Mutating a minibinder against a SnoaL-like protein

The target is a SnoaL-like protein from Pleomorphomonadaceae, possibly a single domain of it.

Target sequence: MIDLDPETEIEALIETYAGGFDDHDGEAVTACFAYPAVIWQFGIGHVFADADEMAENIAALLKVHEEAGIVLSSFEIVTLAVSGTAALATVEWEQEDDEGVVLMDFTCHYALIRQGDRWRIASVVNVEEDDDGEDED

Starting binder sequence: SEEEEEEEEERFKREIMKLIEFVKGRIEERLEEAENEGESEREIERLEELKRLVEDIEERVKSGGDSLYKLRKEVQKVLMRLMYD

Folding the sequences together gives this model.
Amino acid sequence: MIDLDPETEIEALIETYAGGFDDHDGEAVTACFAYPAVIWQFGIGHVFADADEMAENIAALLKVHEEAGIVLSSFEIVTLAVSGTAALATVEWEQEDDEGVVLMDFTCHYALIRQGDRWRIASVVNVEEDDDGEDED
Amino acid sequence: SEEEEEEEEERFKREIMKLIEFVKGRIEERLEEAENEGESEREIERLEELKRLVEDIEERVKSGGDSLYKLRKEVQKVLMRLMYD
Repeated sequence: MIDLDPETEIEALIETYAGGFDDHDGEAVTACFAYPAVIWQFGIGHVFADADEMAENIAALLKVHEEAGIVLSSFEIVTLAVSGTAALATVEWEQEDDEGVVLMDFTCHYALIRQGDRWRIASVVNVEEDDDGEDED
Repeated sequence: SEEEEEEEEERFKREIMKLIEFVKGRIEERLEEAENEGESEREIERLEELKRLVEDIEERVKSGGDSLYKLRKEVQKVLMRLMYD
């Protein structure tokens, strides 16, 4: 059994999460969450009571990746604060097509909790950007 | 170089247009489902607003007046709202 520090363990979790999307491995992605999980987008909390509900969400998202041509998700952990069995991470994402064009980029705030000997994502808060593109007269 | 920038910009524009066409198709499918299933007026209005937004973005990509990066971000936002809003 390898005894890693929490920061290294959390980075490995996010690598597994990103790799799950890249490999279209919905089970790997779904396993990264603690349940119930909540994903916040546009001020709305979407609750997933268990892995089956999350798997439906992930399958839909993977289909979007396939149709939009997203083949690689890359990340950078900008901040990470660990306190016992809880952690908060801010992660910046870029998603590319097979020509290296960044099709999507976004920032997420993750709340993470340690369950047993594994860290899991308990919530995702998607950052709403107030850039010029939101000027909708 | 200038030639490389023009080629990269034209490629980026094509990829944005592909994403727009995908998003428009998904919105139309959702509108047909919502109307056939008798979903609320609020859901139909939400979908129609998303459609207007993506159509506006498409026009702005074609006219070339705005930053392609910003327009890509706007398309991304419509897709995320369609999925999660």

All structures and binding outcomes here come from computation, and none has been measured.

Step 1 mutates the binder from K to Y at position 70, in helix 3, and the ranking barely moves. K70 forms a salt bridge with target D132, whereas tyrosine finds no lasting partner. That bridge appears dispensable, and the starting design remains the incumbent.

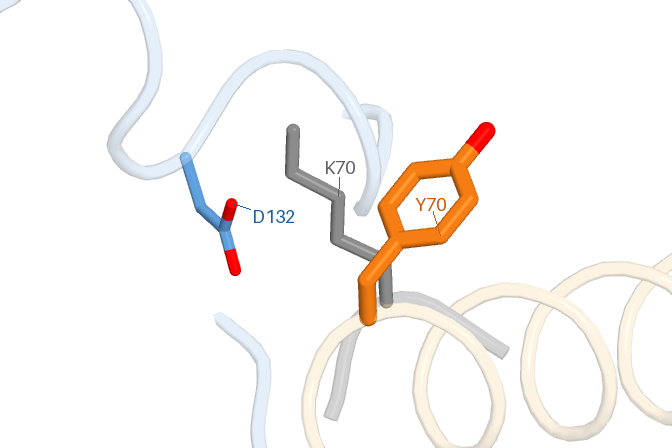
K to Y at position 70 beside target D132, with the old side chain gray, the new one orange and target residues blue. Only one of the repeated predictions is pictured each time, with dashes for its possible hydrogen bonds; some don't hold up in repeat predictions, and the text doesn't count them.

Step 2, R to N at position 81 in helix 3, ranks level with the incumbent. The long arginine lies against target F42, which the shorter asparagine only grazes. Binder M80 picks up packing on target M104, perhaps offsetting the loss. R81 stays.

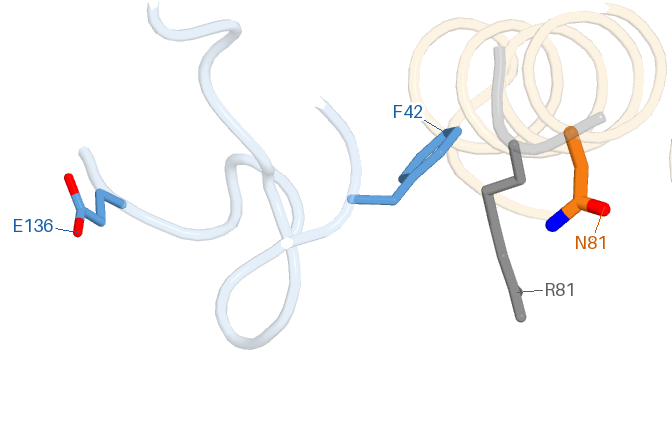
R to N at position 81, with target F42 and E136.

Step 3 changes R to V at position 72, also in helix 3, and ranks worse. R72 lies along target V102, L103 and M104, hydrogen bonds to the backbone of V102 and L103, and pairs with the charge of target D105. The valine variant cannot be placed reliably, probably because a short nonpolar side chain offers neither the reach nor the polar tip. It is dropped.

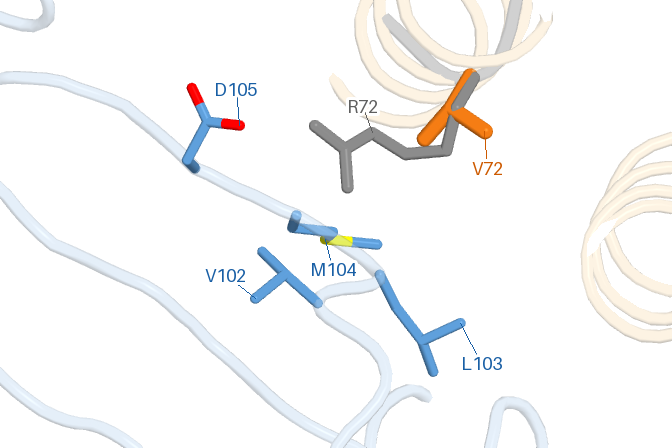
R to V at position 72, laid onto the earlier design's pose, with target V102, L103, M104 and D105.

In step 4, E to H at position 15 in helix 1 ranks better. E15 puts a negative charge near the target's acidic D97 and E99. Histidine hydrogen bonds to both and rests on target V101, so the gain plausibly comes from turning repulsion into attraction. Elsewhere, binder Y84 gains packing on target L61, and binder R11 loses its salt bridge to target E99. This variant becomes the incumbent.

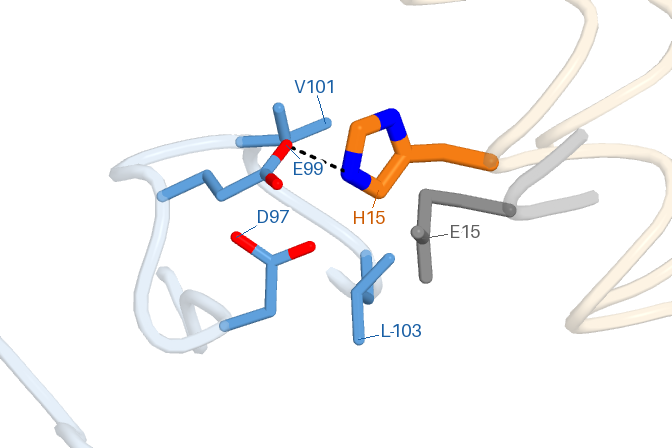
E to H at position 15, with target D97, E99, V101 and L103.

Step 5 tries Y to W at position 69 in helix 3, and the design ranks worse, so Y69 is kept. The tyrosine only brushes target D105 in the incumbent, yet tryptophan leaves the complex without a dependable pose. So faint a contact does not explain the result, though the bulkier ring may fit poorly.

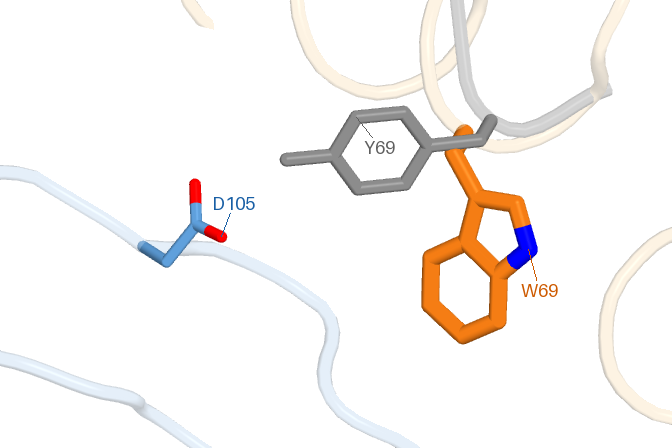
Y to W at position 69, with target D105.

Step 6, Y to N at position 84 in the binder's terminal loop, ranks far better. Y84 sits against target Q41, F42 and L61. Asparagine keeps the F42 contact and hydrogen bonds to target H46 and the backbone of Q41. A small amide seems to suit these polar groups better than a large ring does. The new incumbent carries H15 and N84.

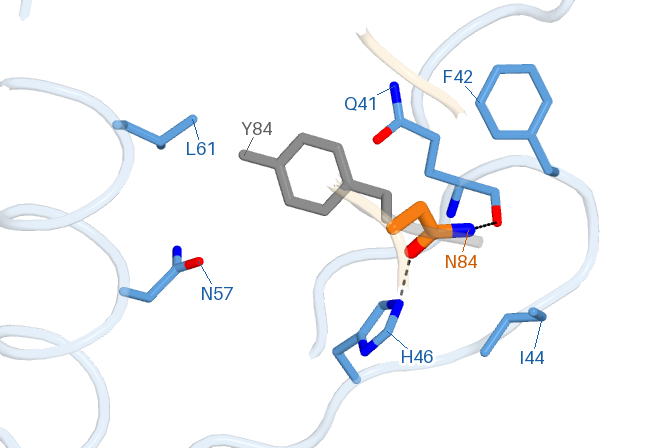
Y to N at position 84, with target Q41, F42, H46 and L61.

With K to Q at position 73 in helix 3, step 7 ranks far worse. K73 forms salt bridges with target D105 and E129, while also leaning on D105 and hydrogen bonding to its backbone. The glutamine variant has no trustworthy placement. Glutamine can donate hydrogen bonds but is neutral, which suggests that this acidic patch needs the positive charge. K73 stays.

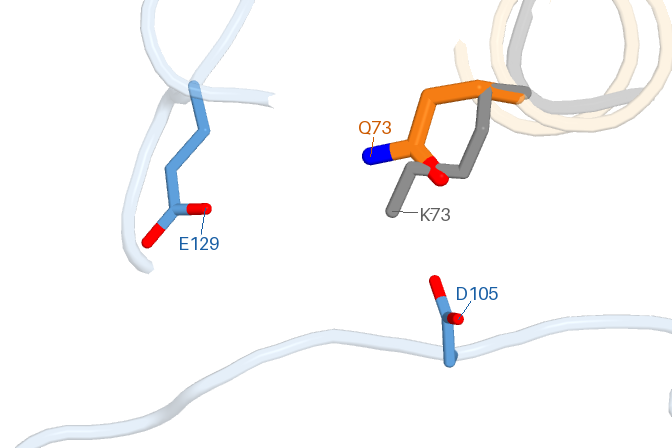
K to Q at position 73, with target D105 and E129.

Step 8 mutates H to F at position 15, ranks far worse and is set aside. H15 hydrogen bonds to target D97 and E99 and lies against E99 and V101. With phenylalanine, the binding pose becomes uncertain. Its ring has no donor to offer the acids, so histidine's advantage probably goes beyond removing the original negative charge.

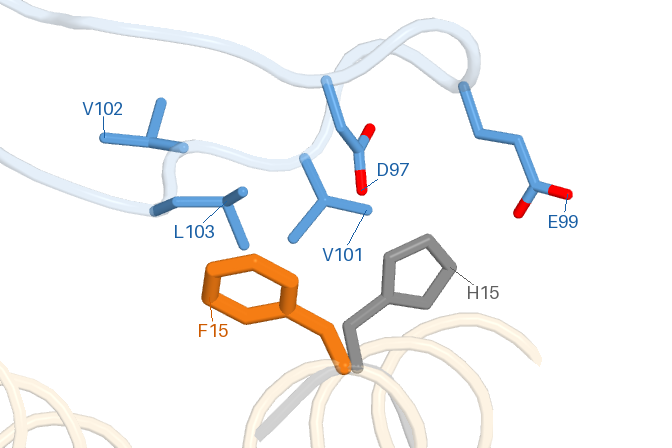
H to F at position 15, laid onto the earlier design's pose, with target D97, E99 and V101.

Step 9, F to K at position 22 in helix 1, ranks worse. F22 covers V64, E67 and A68 on a target helix. In the variant the binder shifts, and lysine instead forms salt bridges with target D97 and E99 and touches V101. Despite some new contacts, binder H15 loses its hydrogen bonds to those acids and binder F12 leaves V101. The added charge seems to pull the helix into a less favorable position, and the incumbent stands.

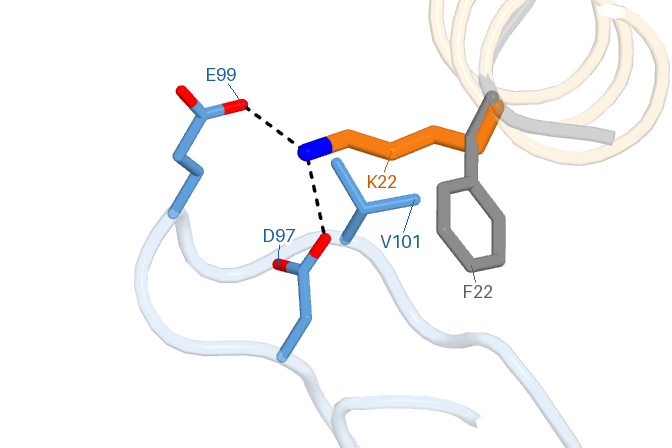
F to K at position 22, with the old binder laid onto the new pose, and target D97, E99 and V101.

For step 10 the mutation is F to R at position 12 in helix 1, and it ranks far worse. F12 rests on target V101, while arginine holds no stable contact. Hydrogen bonds from binder H15 to target E99 and from binder Y69 to target D105 also disappear. A flexible, charged side chain is probably a poor cover for the nonpolar valine. F12 is retained.

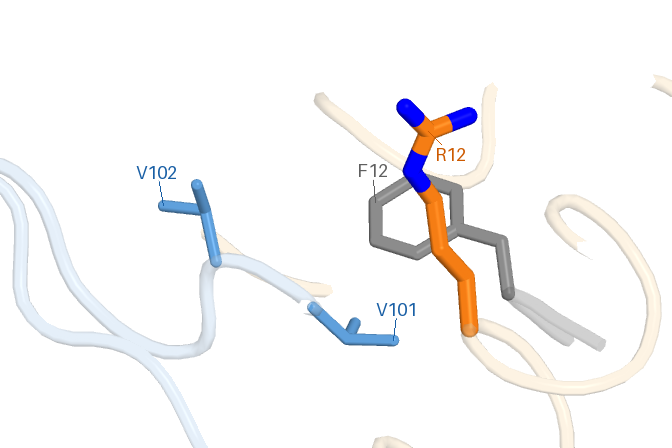
F to R at position 12, with target V101 and V102.

In step 11, L to F at position 19 in helix 1 ranks better. Leucine scarcely reaches target A68 and L103, but phenylalanine packs against both and against M104, apparently filling spare nonpolar space. Binder R11 regains its salt bridge with target E99, while binder Y69 and L79 lose contacts with target D105 and M104, respectively. F19 joins H15 and N84 in the incumbent.

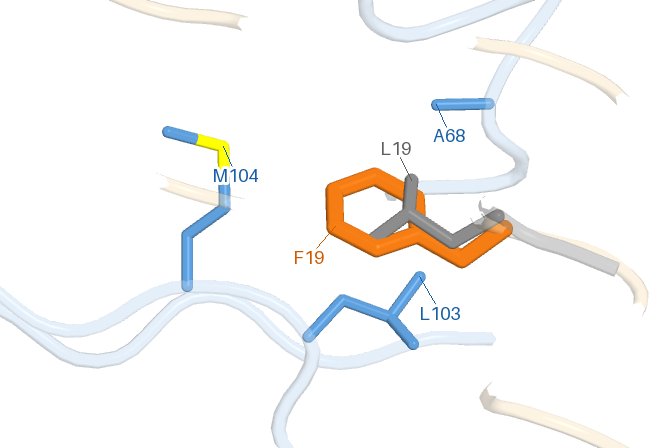
L to F at position 19, with target A68, L103 and M104.

Step 12, F to Y at position 12, leaves the ranking about where it is. Tyrosine rests on target V101 just as phenylalanine does. Taken with the arginine result, this suggests that the ring matters and an added hydroxyl is tolerated. The incumbent keeps F12.

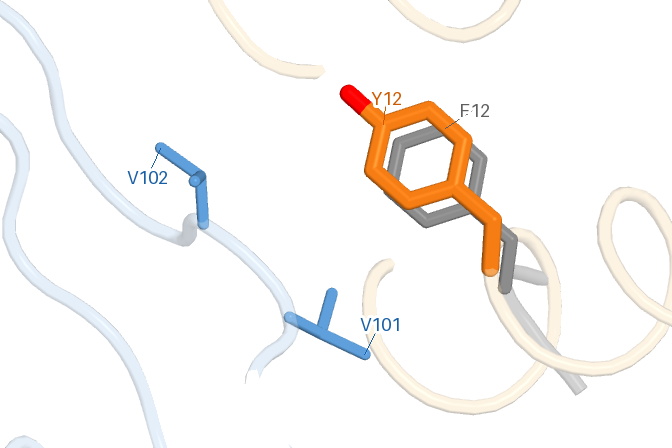
F to Y at position 12, with target V101 and V102.

Step 13 changes E to A at position 45 in helix 2, with no real effect on rank. Neither side chain makes steady contact with the target, which likely explains the tie, although binder F19 slips off target A68. The mutation is not carried forward.

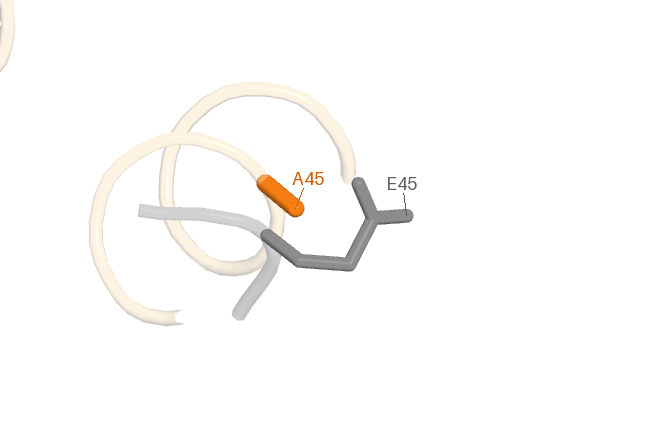
E to A at position 45, with no target residue close enough to draw.

At step 14, E to R at position 29 in helix 1 ranks about the same. Glutamate has no regular partner, while arginine forms a salt bridge with target E67. That acid already pairs with binder R26, so another bridge may add little. Binder K73 also loses its packing on target D105. E29 stays.

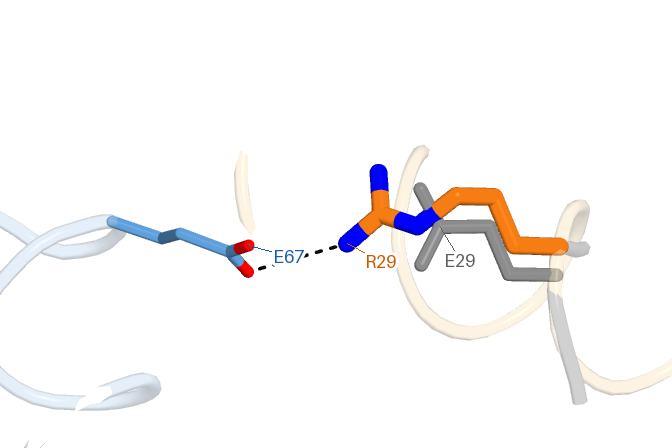
E to R at position 29, with target E67.

Step 15 mutates F to A at position 22 and ranks alongside the incumbent, without replacing it. Alanine still touches target E67 and A68 but gives up V64. Binder L79 and K18 now pack on target V64 and A68, respectively, perhaps compensating, while binder F19 leaves A68 and R26 loses its bridge to target E67. With F19 present, the ring at 22 looks optional, so lysine's earlier setback may owe more to charge than to lost bulk.

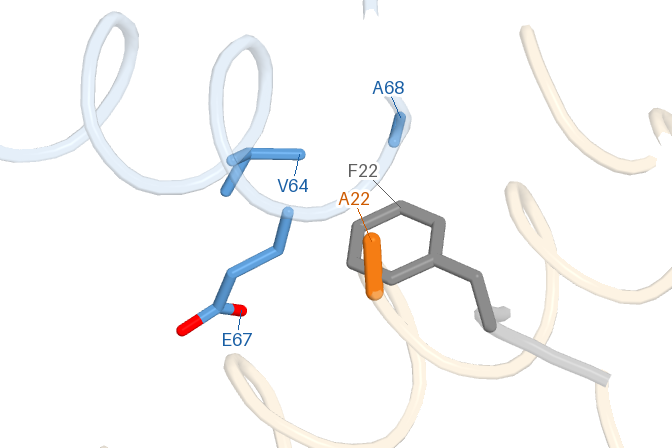
F to A at position 22, with target V64, E67 and A68.

Step 16, R to E at position 14 in helix 1, makes no appreciable difference to the ranking. Neither residue engages the target consistently. Binder R11 loses its salt bridge and backbone hydrogen bond with target E99 at no evident cost. R14 stays.

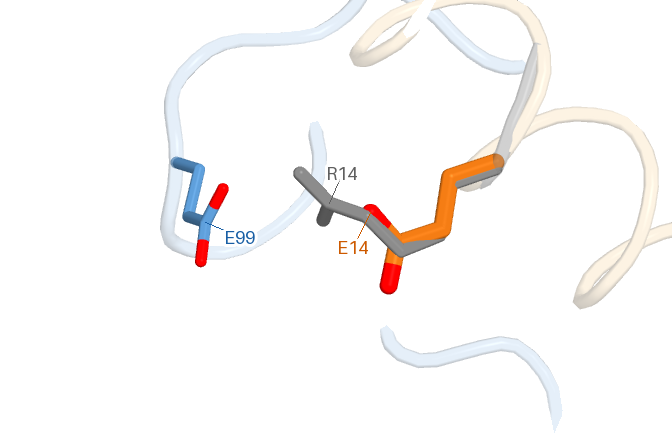
R to E at position 14, with target E99.

The best design overall is the incumbent from step 11, combining E to H at position 15, L to F at position 19 and Y to N at position 84. It ranks far better than the start, and its predicted interface is confident.

Final binder sequence: SEEEEEEEEERFKRHIMKFIEFVKGRIEERLEEAENEGESEREIERLEELKRLVEDIEERVKSGGDSLYKLRKEVQKVLMRLMND

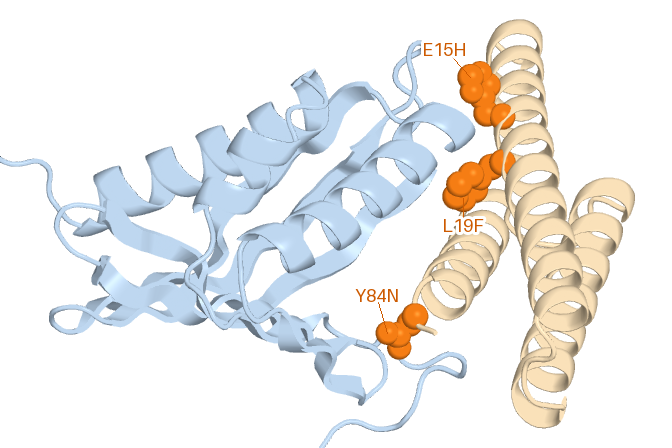
The whole final complex, with the target pale blue, the binder pale orange and the side chains that differ from the start as orange spheres.

The predictions favor a binder that meets this target's acids with complementary groups and covers the nonpolar residues among them. On helix 1, that means histidine at 15 for target D97 and E99, phenylalanine or tyrosine at 12 over target V101, and phenylalanine at 19 against target A68, L103 and M104. Helix 3 does best with a long arginine at 72 along the target's V102 to D105 stretch, and a positive lysine at 73 for target D105 and E129. In the terminal loop, a small amide at 84 suits target H46 and the Q41 backbone. Binder Q76, M80 and M83 also contact the target but are untested.

The predictions disfavor an acid or a purely nonpolar ring at binder position 15, a positive charge at 12 or 22, tryptophan at 69, a short nonpolar side chain at 72, loss of charge at 73 and a return to tyrosine at 84. Positions 14, 29, 45, 70 and 81 tolerate the mutations tried, as 22 does alanine, and the salt bridges from 29 and 70 appear to add little to predicted binding.